Engineer: Our target surface, on an iron-sulfur cluster assembly accessory protein from Lentisphaerota, spans a helix, the following loop and nearby strands. A nanobody covers it, numbered sequentially along its chain.

Target: MTITESARERLQVLLGRAASSSTGFRYRGHVGTCRGSTPLLYPAEKAGEGEKDVVCNGIQFFVPERFRELFDVVTLDFDDAPLFRRGLYLTWPHGTAACGCQCHD

Starting nanobody: QVQLQESGGGLVQSGGSLRLSCAASRNISDFFLMGWYRQAPGNQRELVASIYSGGGTDYVDSVKGRFTISRDIAENTVYLQMNSLNPEDTAVYYCKGMGYEGGRVALYWGKGTQVTVSS

The two are predicted to dock like this:
């Protein structure tokens, strides 16, 4: 996962406000359309069974094996604008379709 | 092994000020998050203020404008300046650090310092 500076700053705020024992985020893929993909990120203390610890741009992630391929190719960005699902969103790498929609697991 | 040591707590009258210090045993520039939390008896430990590796800060609404988090990288110390204290600020205050240990993120906590605000 590639993480923009604005997304990293937002994740730091979210982590500071999470339960005091949280060290990072569990990655569970995304929801929504290709234009409005919202990451499923949940504060967590440690990796669960079948999860790998991954650090990206100074942020700890706990990544289940089934999400590893998706996690490895997406970019996490943050948009404060009210028009497009304000907050964190996912984009696809260069060379994919413009929206990179994948509506199946 | 990382150690965090708080100091500067004590008894203060309502409207008074205190400055808390958190001395770290390693370079605080290696922490991507440091912060202050507080716990009153019978309550959950709650966030007070955070400072991030880039220097950005965050505050819980109840302390905005009254408390200021800062750091001195050369002294390996994080500070919490607490002004306009009221009895609801009475709690044990804990310093927290988030950094890397053995290739993963670890949490570090101080032992806490008591702050008591009398009416």
């Amino acid at each position: 996962m590639t993480i923009t500076e604005s997304a990293r700053e937002r994740l730091q705020v979210l982590l500071g406000r999470a339960a005091s024992s949280s060290t990072g985020f569990r990655y569970r893929g995304h929801v929504g359309t290709c234009r409005g993909s919202t990451p499923l990120l949940y504060p967590a203390e440690k990796a669960g069974e079948g999860e790998k610890d991954v650090v990206c741009n100074g942020i700890q992630f706990f990544v289940p094996e089934r999400f590893r391929e998706l996690f490895d190719v997406v970019t996490l960005d943050f948009d404060d604008a009210p028009l497009f699902r304000r907050g964190l969103y996912l984009t696809w790498p260069h060379g994919t379709a413009a929206c990179g929609c994948q509506c199946h697991d | 092994q990382v150690q965090l040591q708080e100091s500067g707590g004590g008894l203060v009258q309502s409207g008074g000020s205190l400055r808390l210090s958190c001395a770290a045993s390693r370079n605080i520039s290696d922490f991507f998050l440091m912060g202050w939390y507080r716990q009153a008896p019978g309550n959950q430990r709650e966030l007070v203020a955070s400072i991030y590796s880039g220097g950005g800060t965050d505050y819980v609404d109840s302390v905005k404008g009254r408390f200021t988090i800062s750091r001195d990288i050369a002294e390996n110390t994080v500070y919490l300046q607490m002004n306009s204290l009221n009895p609801e600020d009475t709690a044990v205050y804990y310093c927290k650090g988030m950094g890397y240990e053995g290739g993963r993120v670890a949490l570090y906590w101080g032992k806490g310092t008591q702050v008591t605000v009398s009416s």

Analyst: Every structure and binding effect here is computed, and none of these nanobodies has been made or measured.

Engineer: What does Gly56→Leu/Met98→Leu do?

Analyst: Predicted affinity is higher, making this mutant the baseline. In CDR2, Leu56 grazes target Val13, where glycine had no lasting contact. In CDR3, Leu98 keeps methionine's contacts with target Leu15 and Thr23. Binder Ser53 gains hydrogen bonds while Tyr100 loses its own. Neither mutation can be credited separately.

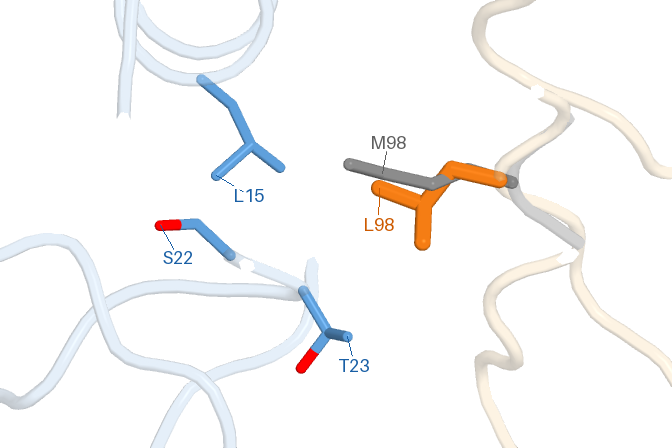
Met98→Leu near target Leu15, Ser22 and Thr23, with the old side chain gray, the new orange and the target blue. Throughout, dashed lines are the polar contacts of just the one model drawn; the text counts only contacts that most of the models share.

Engineer: And Val105→Ser, in CDR3?

Analyst: It is predicted to improve binding and is kept. Valine rested against target Gln60. Serine also touches Thr23 and hydrogen-bonds to the backbones or side chains at these target positions, so a small polar group may suit this spot.

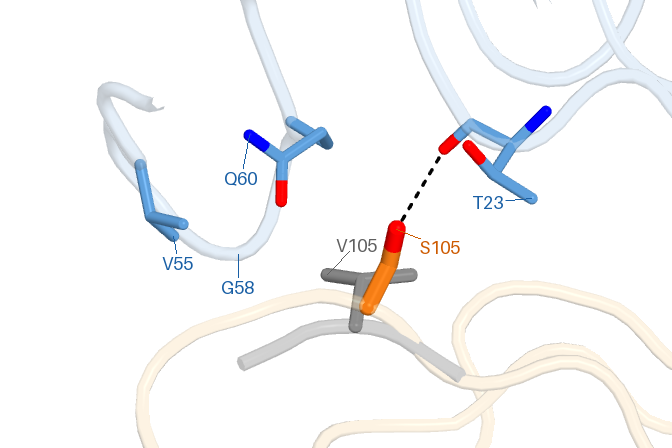
Val105→Ser near target Thr23, Val55, Gly58 and Gln60.

Engineer: What about Tyr52→Val, in CDR2?

Analyst: The mutation is computed to be favorable and joins the baseline. Valine retains tyrosine's contacts with target Gln12 and Val13. Binder Leu33, Tyr37 and Leu47 gain contact with target Gly16, though binder Phe32 loses some contacts. Removing the ring may let the helix sit closer.

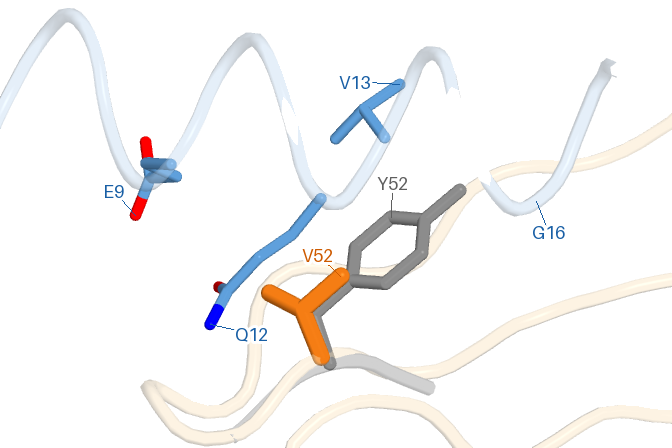
Tyr52→Val near target Glu9, Gln12, Val13 and Gly16.

Engineer: How does Lys96→Arg/Ser105→Val fare?

Analyst: Predicted affinity is lower, so the baseline stands. CDR3's Arg96 keeps lysine's hydrogen bond to the target's Ser20 backbone, but Val105 lacks serine's bond to the Thr23 backbone. Some helix contacts also go. This pair alone cannot show which mutation is responsible.

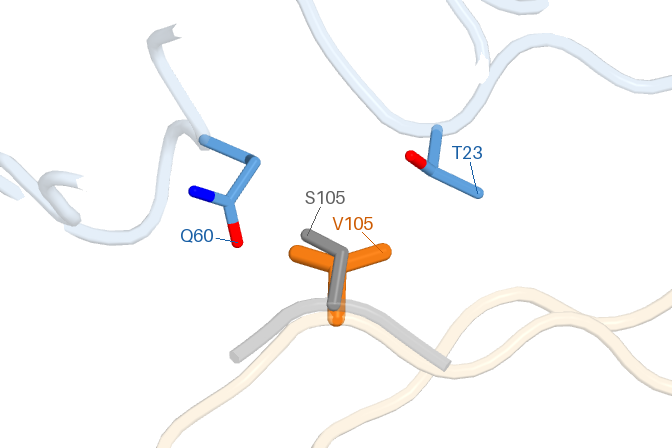
Ser105→Val near target Thr23 and Gln60.

Engineer: And Asp58→Asn, in CDR2?

Analyst: That is predicted to impair binding and is dropped. Both side chains touch target Val13, but aspartate's salt bridge with target Arg17 becomes a hydrogen bond. Their shapes are similar, which suggests the negative charge matters.

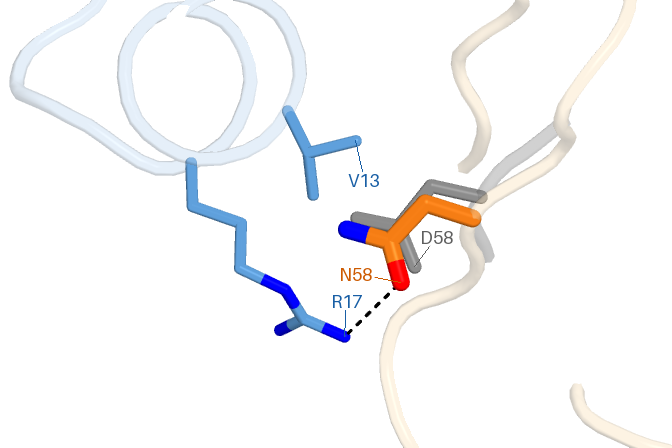
Asp58→Asn near target Val13 and Arg17.

Engineer: What happens with Leu56→Tyr?

Analyst: Predicted affinity is about the same, and leucine stays. In the baseline it lies against target Glu9. Tyrosine reaches Val13 too, without evident benefit.

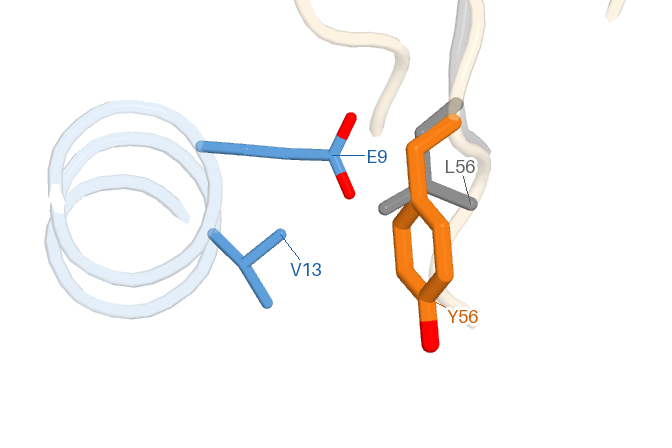
Leu56→Tyr near target Glu9 and Val13.

Engineer: And Leu98→Asp/Tyr100→Phe, both in CDR3?

Analyst: The pair is computed to be strongly unfavorable and is discarded. No reliable bound arrangement emerges. Leu98 lay against target Leu15 and Thr23, and Tyr100 hydrogen-bonded to the target's Gly58 backbone. Burying a charge beside Leu15 could be costly, and phenylalanine lacks the hydroxyl, but these effects aren't separated.

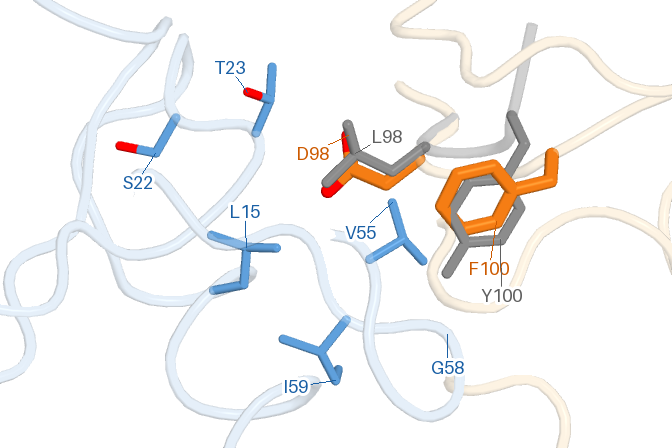
Leu98→Asp/Tyr100→Phe overlaid on the earlier pose, near target Leu15, Thr23 and Gly58.

Engineer: What does Ser105→Val do alone?

Analyst: Predicted affinity is essentially unchanged, and serine stays. Valine still touches target Thr23 and Gln60 but loses the hydrogen bonds. Serine's earlier advantage may therefore depend on context. This also implicates Arg96, alone or with valine, in the Lys96→Arg/Ser105→Val loss.

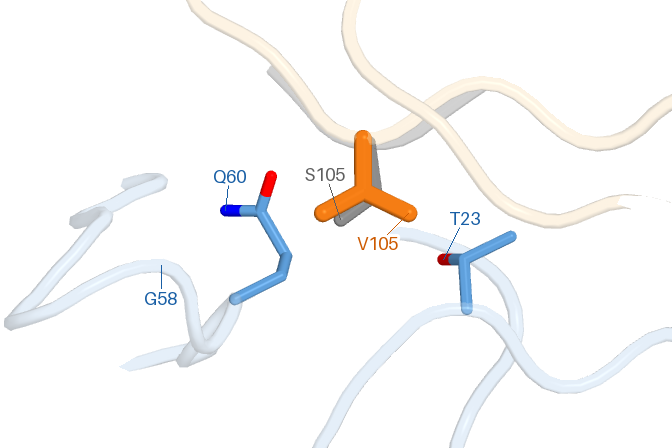
Ser105→Val near target Thr23, Gly58 and Gln60.

Engineer: How about Asp58→Tyr?

Analyst: Predicted affinity is much lower, so aspartate remains. The ring leans on target Arg17, but the salt bridge and the contact with target Val13 disappear. As with asparagine, losing the charge probably hurts, and bulk may add to the cost.

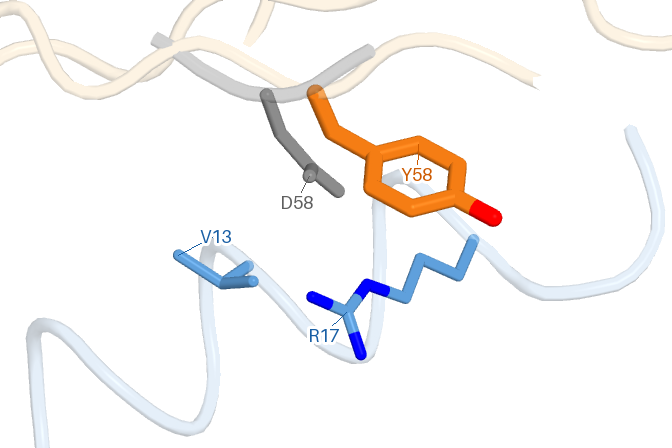
Asp58→Tyr near target Val13 and Arg17.

Engineer: And Leu107→Ala, in CDR3?

Analyst: It is computed to be unfavorable and isn't kept. Leucine covered target Ser21, whereas alanine makes no lasting contact. A methyl group seems too short to reach the loop.

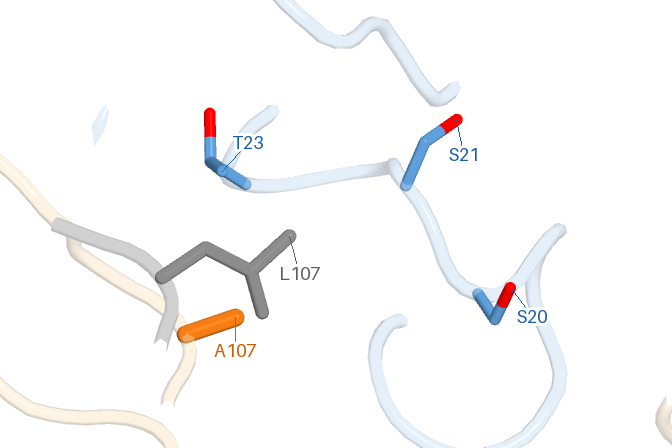
Leu107→Ala near target Ser20, Ser21 and Thr23.

Engineer: What comes of Phe32→Tyr/Tyr100→Ile?

Analyst: The pair leaves predicted affinity roughly level, and the baseline holds. CDR1's Tyr32 keeps phenylalanine's contacts with target Gln12 and Leu15, adding a hydrogen bond to the Thr23 backbone. Ile100 trades tyrosine's bond to target Gly58 for contact with Val55. Both mutations could be neutral, or they could cancel.

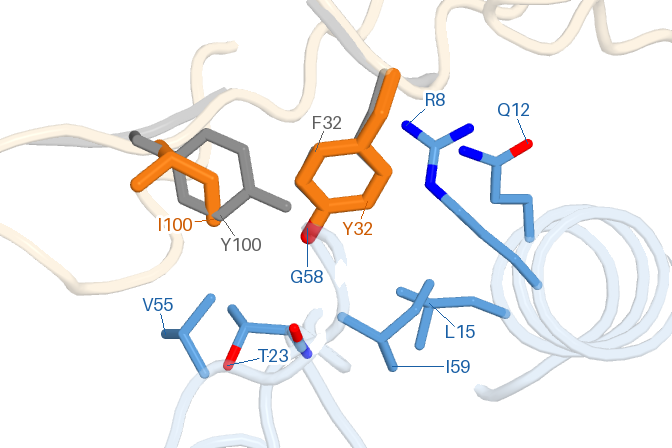
Phe32→Tyr/Tyr100→Ile near target Gln12, Leu15, Thr23, Val55 and Gly58.

Engineer: And Arg104→Lys, in CDR3?

Analyst: It is computed to be about neutral, so arginine stays. Lysine preserves the salt bridge with target Asp53 and also rests against it. Either positive side chain appears to serve.

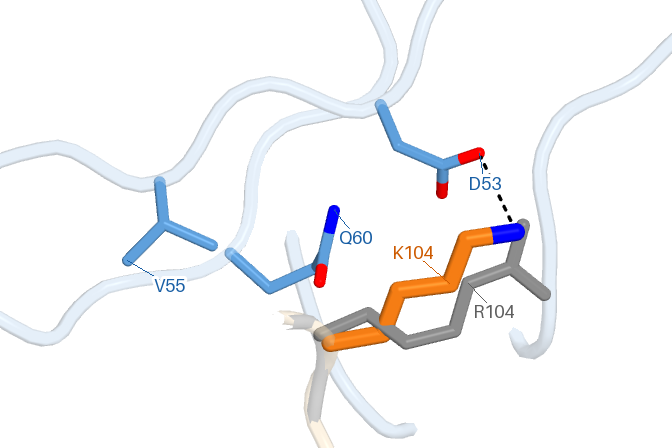
Arg104→Lys near target Asp53, Val55 and Gln60.

Engineer: What about Lys96→Ser?

Analyst: This mutant is predicted to impair binding severely and is set aside. Lysine hydrogen-bonded to the target's Ser20 backbone, and serine is probably too short to do so. With no dependable model of the complex, that remains an inference.

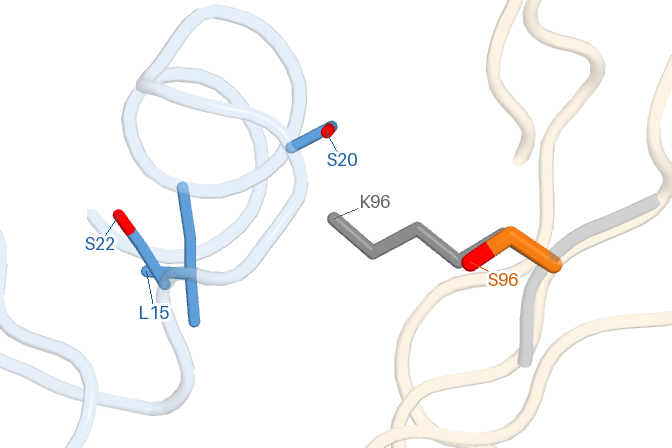
Lys96→Ser overlaid on the earlier pose, near target Leu15, Ser20 and Ser22.

Engineer: How does Val52→Leu compare?

Analyst: Predicted affinity hardly moves, and valine is retained. Leucine keeps the contact with target Gln12 but loses Val13, while binder Leu33 and Leu47 leave target Gly16. Those contacts alone, then, don't explain valine's advantage over tyrosine.

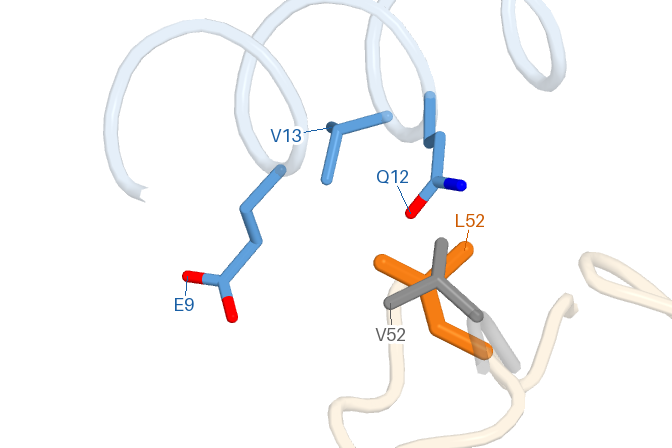
Val52→Leu near target Glu9, Gln12 and Val13.

Engineer: And Asp58→Tyr/Arg104→Ser?

Analyst: Together they are computed to be highly unfavorable, and neither is kept. They remove the charges that paired with target Arg17 and Asp53, and the binder's placement becomes uncertain. Asp58→Tyr was already very costly alone, so the effect of Ser104 is unknown.

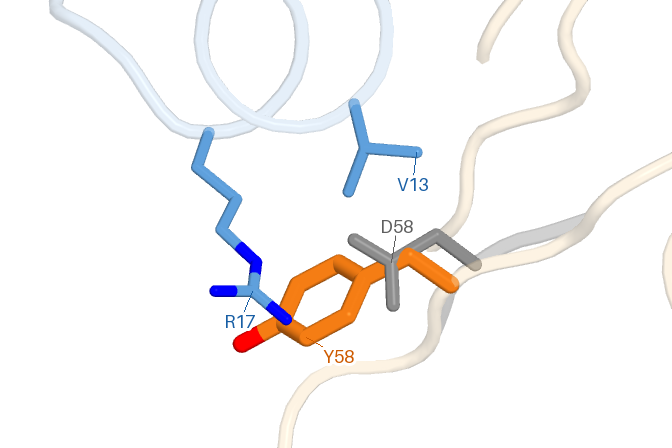
Asp58→Tyr near target Val13 and Arg17.

Engineer: What does Leu98→Tyr do?

Analyst: Predicted affinity is far lower, so leucine stays. No convincing complex emerges to show new contacts. The space against target Leu15 and Thr23, which accepted methionine and leucine, may be too tight for a large ring with a polar tip.

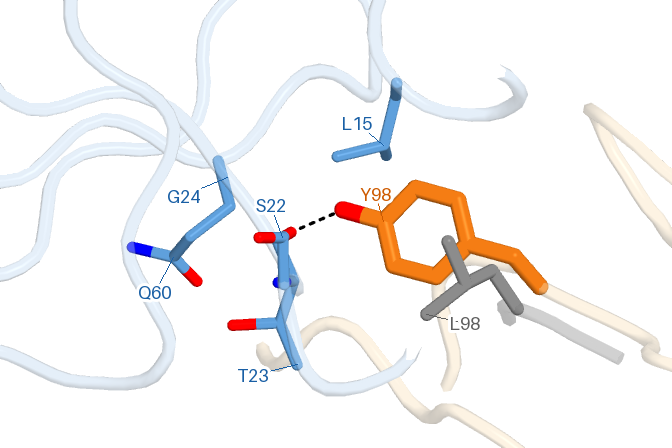
Leu98→Tyr near target Leu15, Ser22, Thr23, Gly24 and Gln60.

Engineer: Which design comes out best overall?

Analyst: The one carrying Tyr52→Val/Gly56→Leu/Met98→Leu/Val105→Ser. Its predicted affinity is much higher than the starting nanobody's, with moderate confidence in the modelled interface.

Final nanobody: QVQLQESGGGLVQSGGSLRLSCAASRNISDFFLMGWYRQAPGNQRELVASIVSGGLTDYVDSVKGRFTISRDIAENTVYLQMNSLNPEDTAVYYCKGLGYEGGRSALYWGKGTQVTVSS

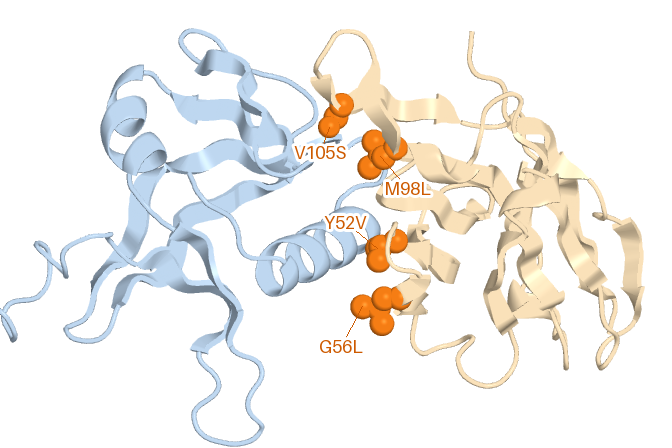
The final complex, with the target pale blue, the binder pale orange and the mutated side chains as orange spheres.

Engineer: So what does this target want from a binder?

Analyst: The predictions favor aspartate at binder position 58, facing target Arg17, and lysine at 96, reaching the target's Ser20 backbone. They also favor leucine at binder position 98, against target Leu15 and Thr23, and at 107, over target Ser21. Binder position 52 suits valine or leucine beside the helix.

There is more latitude elsewhere in the binder: leucine or tyrosine at 56, arginine or lysine at 104, and serine or valine at 105. The predictions argue against neutralizing Asp58, shortening Lys96 or Leu107, and placing tyrosine at 52 or 98. Aspartate at 98 and arginine at 96 are also suspect, though each appears only alongside another mutation.